# Designing a minibinder against SPP1 gp15

The binder covered a mostly helical surface of gp15, the head completion protein of Bacillus phage SPP1, where leucine and isoleucine side chains lay among arginines and lysines, beside a short loop.

Target sequence: MDIQRVKRLLSITNDKHDEYLTEMVPLLVEFAKDECHNPFIDKDGNESIPSGVLIFVAKAAQFYMTNAGLTGRSMDTVSYNFATEIPSTILKKLNPYRKMAR

Starting binder, 93 residues: SIEEIFDKLEQEGDFDEDAQLRLLIILDDAEDEGDEKQIKKLAKEYPDFLTRAIAALKRFIEKNKDNIDKSPEIADMYNFSLRYAKRLERLQQ

The two are predicted to dock like this:
Amino acid sequence: MDIQRVKRLLSITNDKHDEYLTEMVPLLVEFAKDECHNPFIDKDGNESIPSGVLIFVAKAAQFYMTNAGLTGRSMDTVSYNFATEIPSTILKKLNPYRKMAR
Amino acid sequence: SIEEIFDKLEQEGDFDEDAQLRLLIILDDAEDEGDEKQIKKLAKEYPDFLTRAIAALKRFIEKNKDNIDKSPEIADMYNFSLRYAKRLERLQQ
Repeated sequence: MDIQRVKRLLSITNDKHDEYLTEMVPLLVEFAKDECHNPFIDKDGNESIPSGVLIFVAKAAQFYMTNAGLTGRSMDTVSYNFATEIPSTILKKLNPYRKMAR
Repeated sequence: SIEEIFDKLEQEGDFDEDAQLRLLIILDDAEDEGDEKQIKKLAKEYPDFLTRAIAALKRFIEKNKDNIDKSPEIADMYNFSLRYAKRLERLQQ
């Protein structure tokens, strides 16, 4: 998952948020994998992120960019609690992709 | 911007996958806020929003009906586009 795609999805045309996105996008992808119990890897071992998960990552990243900009939050702050901080309307976007161990 | 999204989706040639995803994000946000209320707000700001959005969704569906098995991303976009096209047509009535 590269930040240029997230920027395109969110209509971001500048580099003001690149540092936040570089840190946040990988963290959000890992959170989505953990929440869904799914590594999102195809049969060839390549990452294959469904569109609904891409939308989740983009929306969650947008949420944090807005709050980080308003609060002046440092990029050194890595203690995010995504499960409690991300609005439930955004978290629900992962529901169709959740898997249980077989 | 919304106008930029529609400009890219209405261009001749191959579809713009990222522009389609951006449209789907806008429609997904409307679902979270209550379809009718948020769509009315968008239609007030962009008077032809519903017509252009339905056309873009239907164009994606038509152009990609044979591409569904190429990737999970395309399959998801196709299914989302079907659902939202149907939904927006109901709101036009």

Two binder helices formed the starting interface. Helix 2 laid L21 on target L9 and I25 on target L9 and I55, while its acidic residues paired with target R5, R8, K59 and K93. Helix 5 met target P50, S51, G52 and Y97.

All structures and binding outcomes here came from a model, and none was measured. Each variant was made from the best design so far, called the reference, and compared with it. Substitutions always refer to the binder.

Variant 1. With D28Q, computed binding went up sharply. In helix 2, the aspartate had rested against target K93 and formed a salt bridge, whereas the glutamine made a hydrogen bond to that lysine. Binder P72 and E73 also gained contacts with target P50 and L54, respectively. A neutral amide may have eased the crowding of negative charge beside binder D29 and D32 while still engaging the lysine. This variant became the reference.

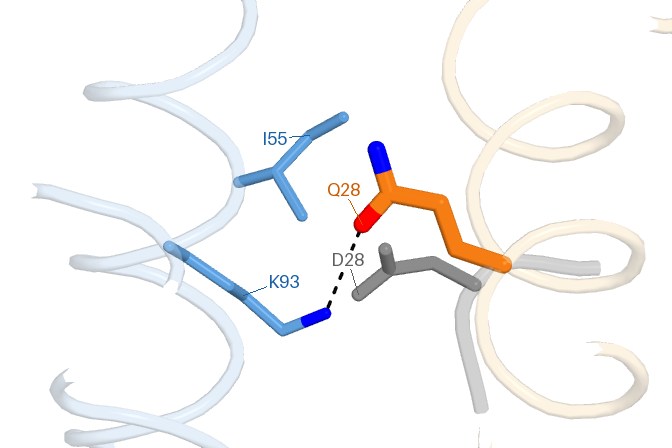
D28Q beside target I55 and K93, with the old side chain gray, the new one orange and target residues blue. These views use one predicted model apiece and draw its polar contacts as dashes; the description keeps to bonds found in a majority of the models.

Variant 2. Q28H underperformed in silico. The histidine only grazed target I55 and K93, and the hydrogen bond to the lysine disappeared. Binder R22 and E73 lost hydrogen bonds to target S11 and S51, although other contacts formed. The rigid ring probably could not place a polar atom as the flexible glutamine had, and Q28 was kept.

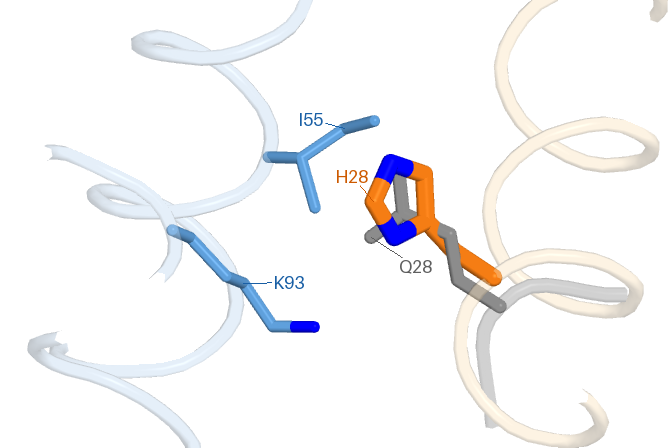
Q28H with target I55 and K93.

Variant 3. D18E+L21M+I61L+E73D was far less likely to bind, by the model. In the reference, D18 had paired with target R5 and R8, L21 had covered target L9 and I55, and E73 had engaged target R5, S51 and L54. Binder I61, in helix 4, had made no lasting contact. Although each substitution was conservative, the variant could not be placed reliably, so contacts could not identify the cause. It was dropped.

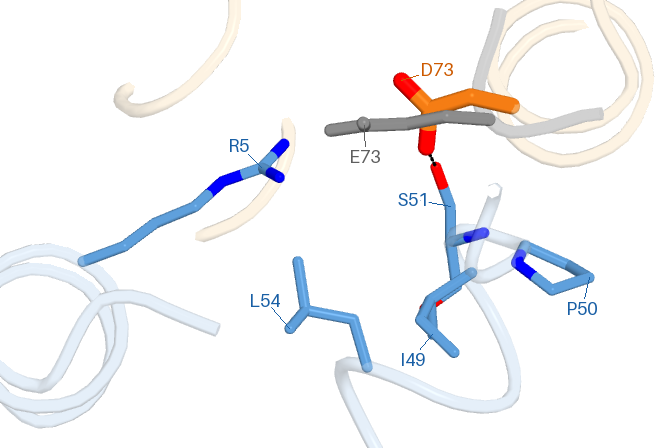
E73D near target R5, P50, S51 and L54.

Variant 4. K37S+T51E+P72A+E73D left computed binding about level. Binder positions 37 and 51, in helices 3 and 4, stayed out of steady contact. In helix 5, A72 kept the proline's packing against target S48 and P50 and added a backbone hydrogen bond to S48. The shorter D73 kept only the salt bridge to target R5, while binder L21 and I25 gained packing. Gains and losses may have cancelled, and the reference stood.

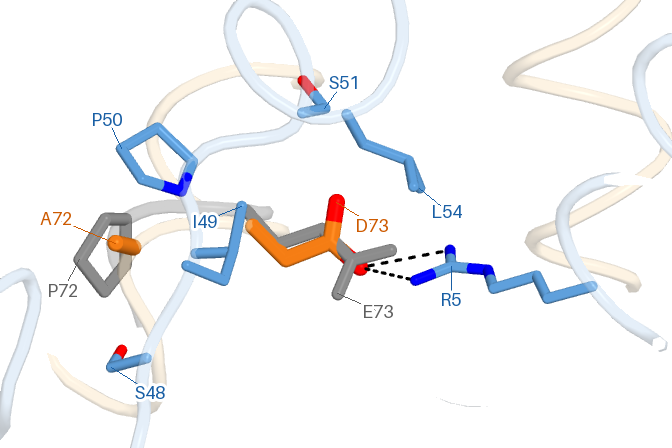
E73D and P72A with target R5, S48, P50 and S51.

Variant 5. I25M+P72A+F80M outperformed the reference in silico. In helix 2, M25 reached target K59 as well as I55, plausibly because methionine is longer and more flexible than isoleucine. A72 again formed a backbone hydrogen bond to target S48. In helix 5, F80 had lain on target G52, but M80 only brushed G52 and I55. Binder L21, D29 and D32 also gained contacts. No single substitution could be credited, and all three were carried forward.

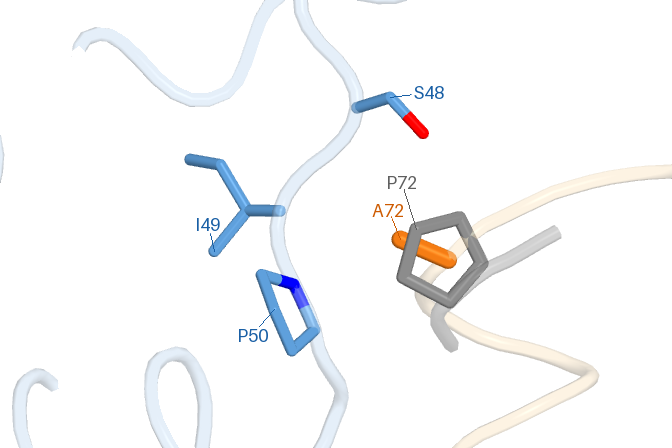
P72A against target S48, I49 and P50.

Variant 6. R22D+M25D+E73D+D76E sent computed binding down steeply, and the reference was retained. R22 had hydrogen-bonded to target S11, M25 had covered target I55 and K59, and E73 and D76 had made hydrogen bonds around target S51. No dependable complex emerged. A carboxylate facing hydrophobic target I55 may have been costly, but that effect was not isolated.

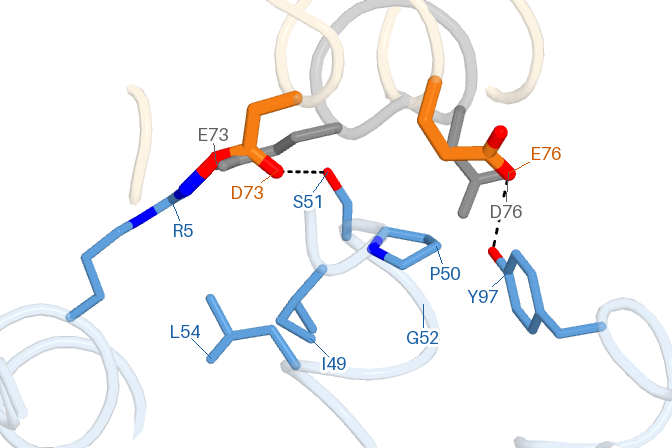
E73D and D76E among target R5, S51, G52 and Y97.

Variant 7. By the model, L21Y+S71I+M77H was much less likely to bind. L21 had nestled among target L9, S51, L54 and I55. Binder S71, in a loop, and M77, in helix 5, had only skimmed target S48 and S51, respectively. Tyrosine may have fitted the leucine's site poorly, though the variant's placement was too uncertain to tell. Nothing was kept.

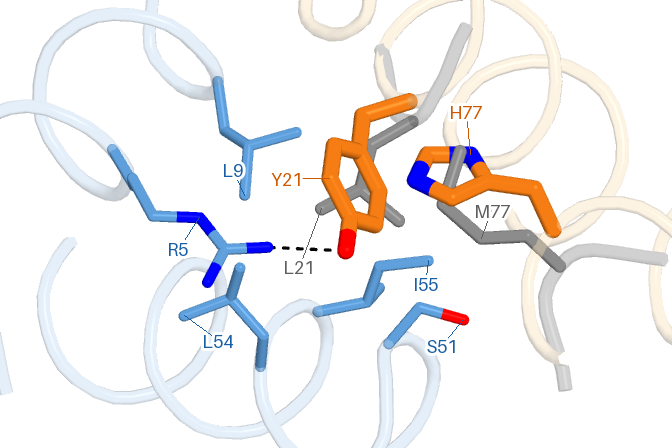
L21Y and M77H with target L9, S51, L54 and I55.

Variant 8. Q28F+E73I+M77S+M80L underperformed by a wide margin in silico and was set aside. Phenylalanine could not reproduce the hydrogen bond from Q28 to target K93, nor isoleucine the salt bridge from E73 to target R5. The two methionines had made only glancing contact. Losing the polar partners was a plausible cause, but there was no reliable structure to check.

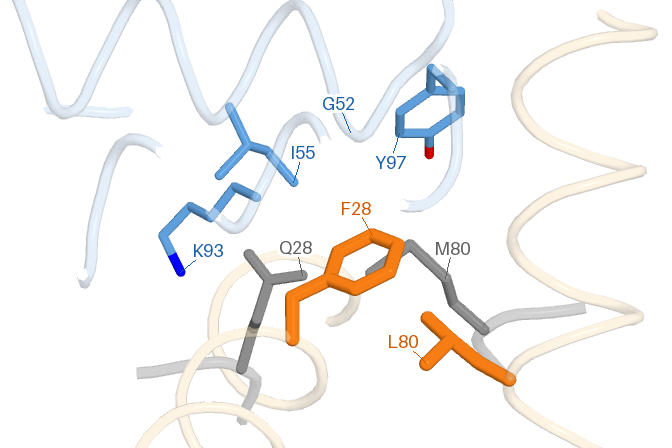
Q28F and M80L near target G52, I55, K93 and Y97.

Variant 9. For L21M+D32Y+E73M+M77Y, computed binding fell a long way. The substitutions removed the charges that had paired D32 with target K92 and K93, and E73 with target R5. They also replaced the well-packed L21 and enlarged the peripheral M77. The model settled on no clear arrangement, so weaker charge pairing remained an inference. The reference was unchanged.

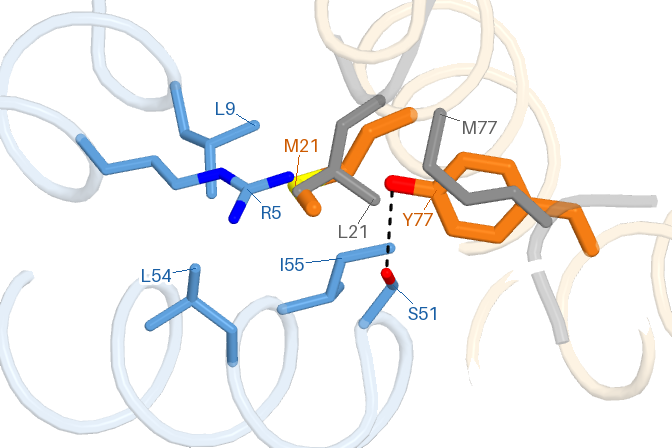
L21M and M77Y beside target L9, S51, L54 and I55.

Variant 10. L21Y+Q28P+D29Y+E73W made binding far less likely, by the model. Y21 still lay on target L9, S51 and I55, and W73 spread over target R5, P50, S51 and L54, without the former salt bridge. P28 lost target K93, and Y29 traded salt bridges with target K59 and K93 for contact with target P96. Binder D18 lost its salt bridges too. Proline may have distorted helix 2, and aromatic packing apparently did not make up for the lost charge pairs. The variant was discarded.

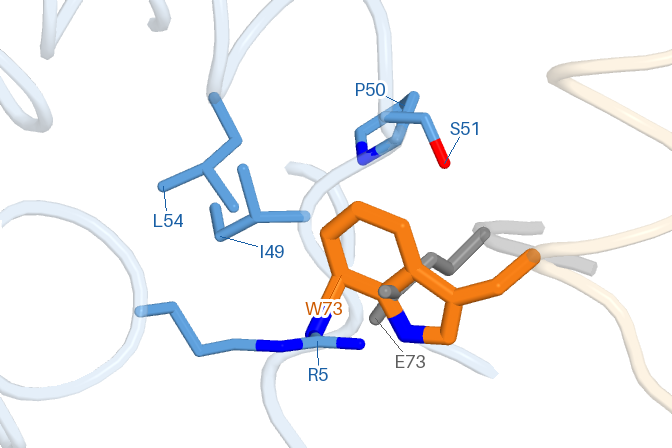
E73W with target R5, P50, S51 and L54.

Variant 11. E45K+E73D+D76S+R87Y slightly outperformed the reference in silico. S76 preserved the aspartate's packing and its hydrogen bonds to target Y97 and the backbone of target S51 and G52, suggesting that no charge was needed there. D73 gave up packing against target S51 and L54, but kept its polar contacts and added a hydrogen bond to S51. Binder M80 settled onto target I55. Binder positions 45 and 87, in helices 3 and 5, made no steady contact before or after. The small gain belonged to the set, which became the reference.

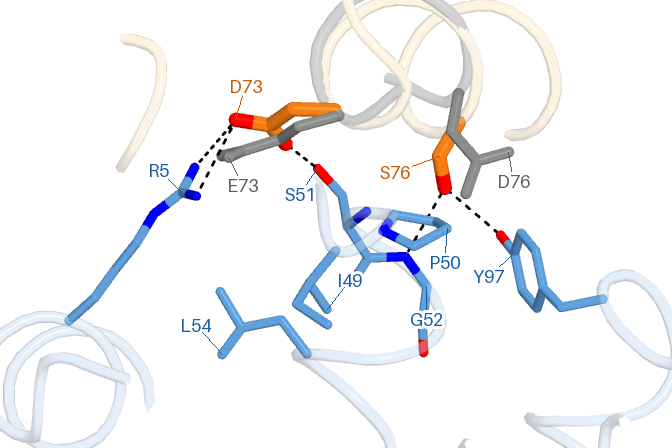
D76S and E73D among target R5, S51, G52 and Y97.

Variant 12. Computed binding went down with Q28W. The indole packed against target G52, I55 and K93, but the hydrogen bond to K93 was lost, as was the one from binder S76 to the backbone of target S51. As with histidine, a ring seemed a poor exchange for the flexible amide, even with more surface covered. Glutamine stayed.

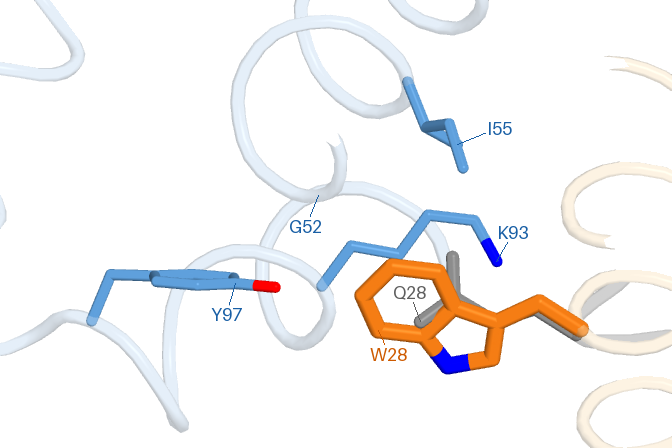
Q28W beside target G52, I55, K93 and Y97.

Variant 13. L21S+R22S+M25W+D73Q underperformed heavily in silico. Binder L21, R22 and M25 had together covered target L9 and I55, and D73 had paired with target R5. Shrinking two of these side chains, enlarging the third and neutralizing the acid probably disrupted that fit, although no trustworthy placement was obtained. The reference held.

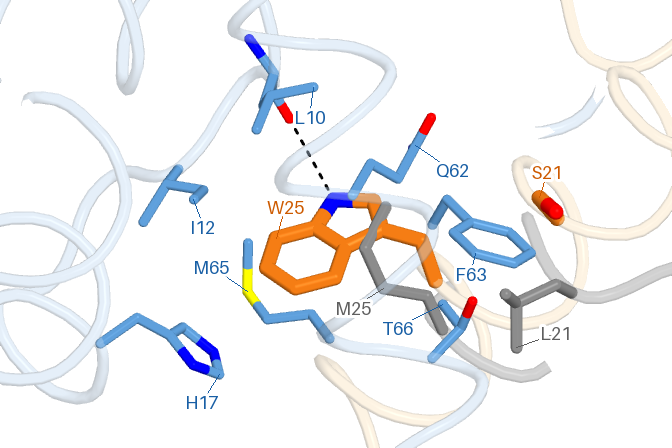
M25W and L21S, with the old binder laid onto the new pose, near target L10, I12, Q62 and F63.

Variant 14. A19K+Q20I+K37S was slightly less likely to bind, by the model, and was not adopted. None of these positions, in helices 2 and 3, touched the target steadily in either design. Binder D32 gained a backbone hydrogen bond to target K92, and binder S76 lost its packing against target Y97. These shifts did not clearly explain the dip.

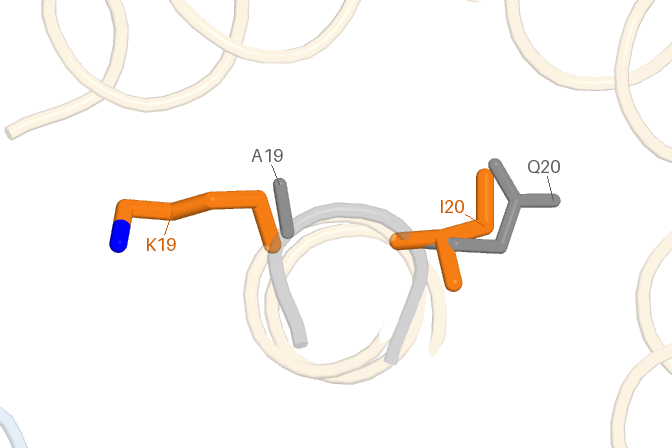
A19K and Q20I, with no target residue close enough to be drawn.

Variant 15. S76R lowered computed binding greatly. The serine had hydrogen-bonded to target S51, G52 and Y97. The arginine instead reached the backbone of target P96 and lay against P96 and Y97, while binder L21 came away from target L9 and I55. The long, positive side chain apparently did not fit where serine and aspartate had, and displaced the binder. S76 was retained.

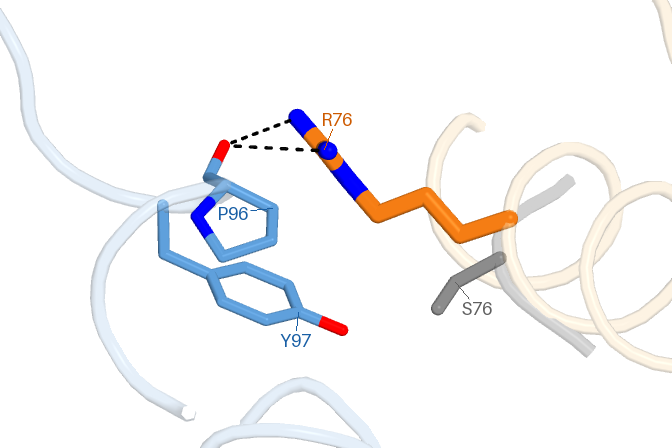
S76R with target P96 and Y97, the old binder laid onto the new pose.

The best design was variant 11, which carried I25M+D28Q+E45K+P72A+E73D+D76S+F80M+R87Y relative to the start. It was predicted to be far more likely to bind than the starting design, and its interface was modelled with confidence.

Final sequence: SIEEIFDKLEQEGDFDEDAQLRLLMILQDAEDEGDEKQIKKLAKKYPDFLTRAIAALKRFIEKNKDNIDKSADIASMYNMSLRYAKYLERLQQ

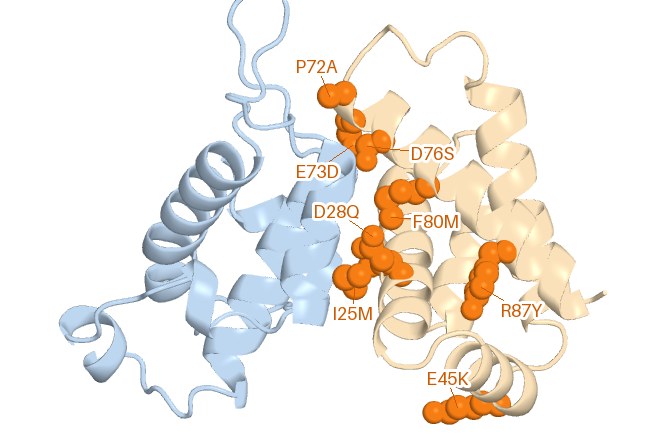
The final complex, with the target pale blue, the binder pale orange and side chains that differ from the start as orange spheres.

The predictions favored an aliphatic center, with binder L21 and M25 over target L9 and I55, and binder M80 alongside. Around it, acids met the target's basic residues: D18 with R8, D29 with K59 and K93, D32 with K92 and K93, and D73 with R5. Binder R22 hydrogen-bonded to target S11, and binder A72 rested on the target loop at S48 and P50. Support for these positions came only from contacts and combined substitutions.

Single substitutions gave firmer evidence at two binder positions. At 28, the model preferred glutamine, hydrogen-bonded to target K93, over aspartate, histidine or tryptophan. At 76, it preferred a short polar side chain, bonding to target S51, G52 and Y97, over arginine. The predictions argued against rings at 28, a long basic residue at 76, and combinations that replaced L21 or removed the acids around the hydrophobic center.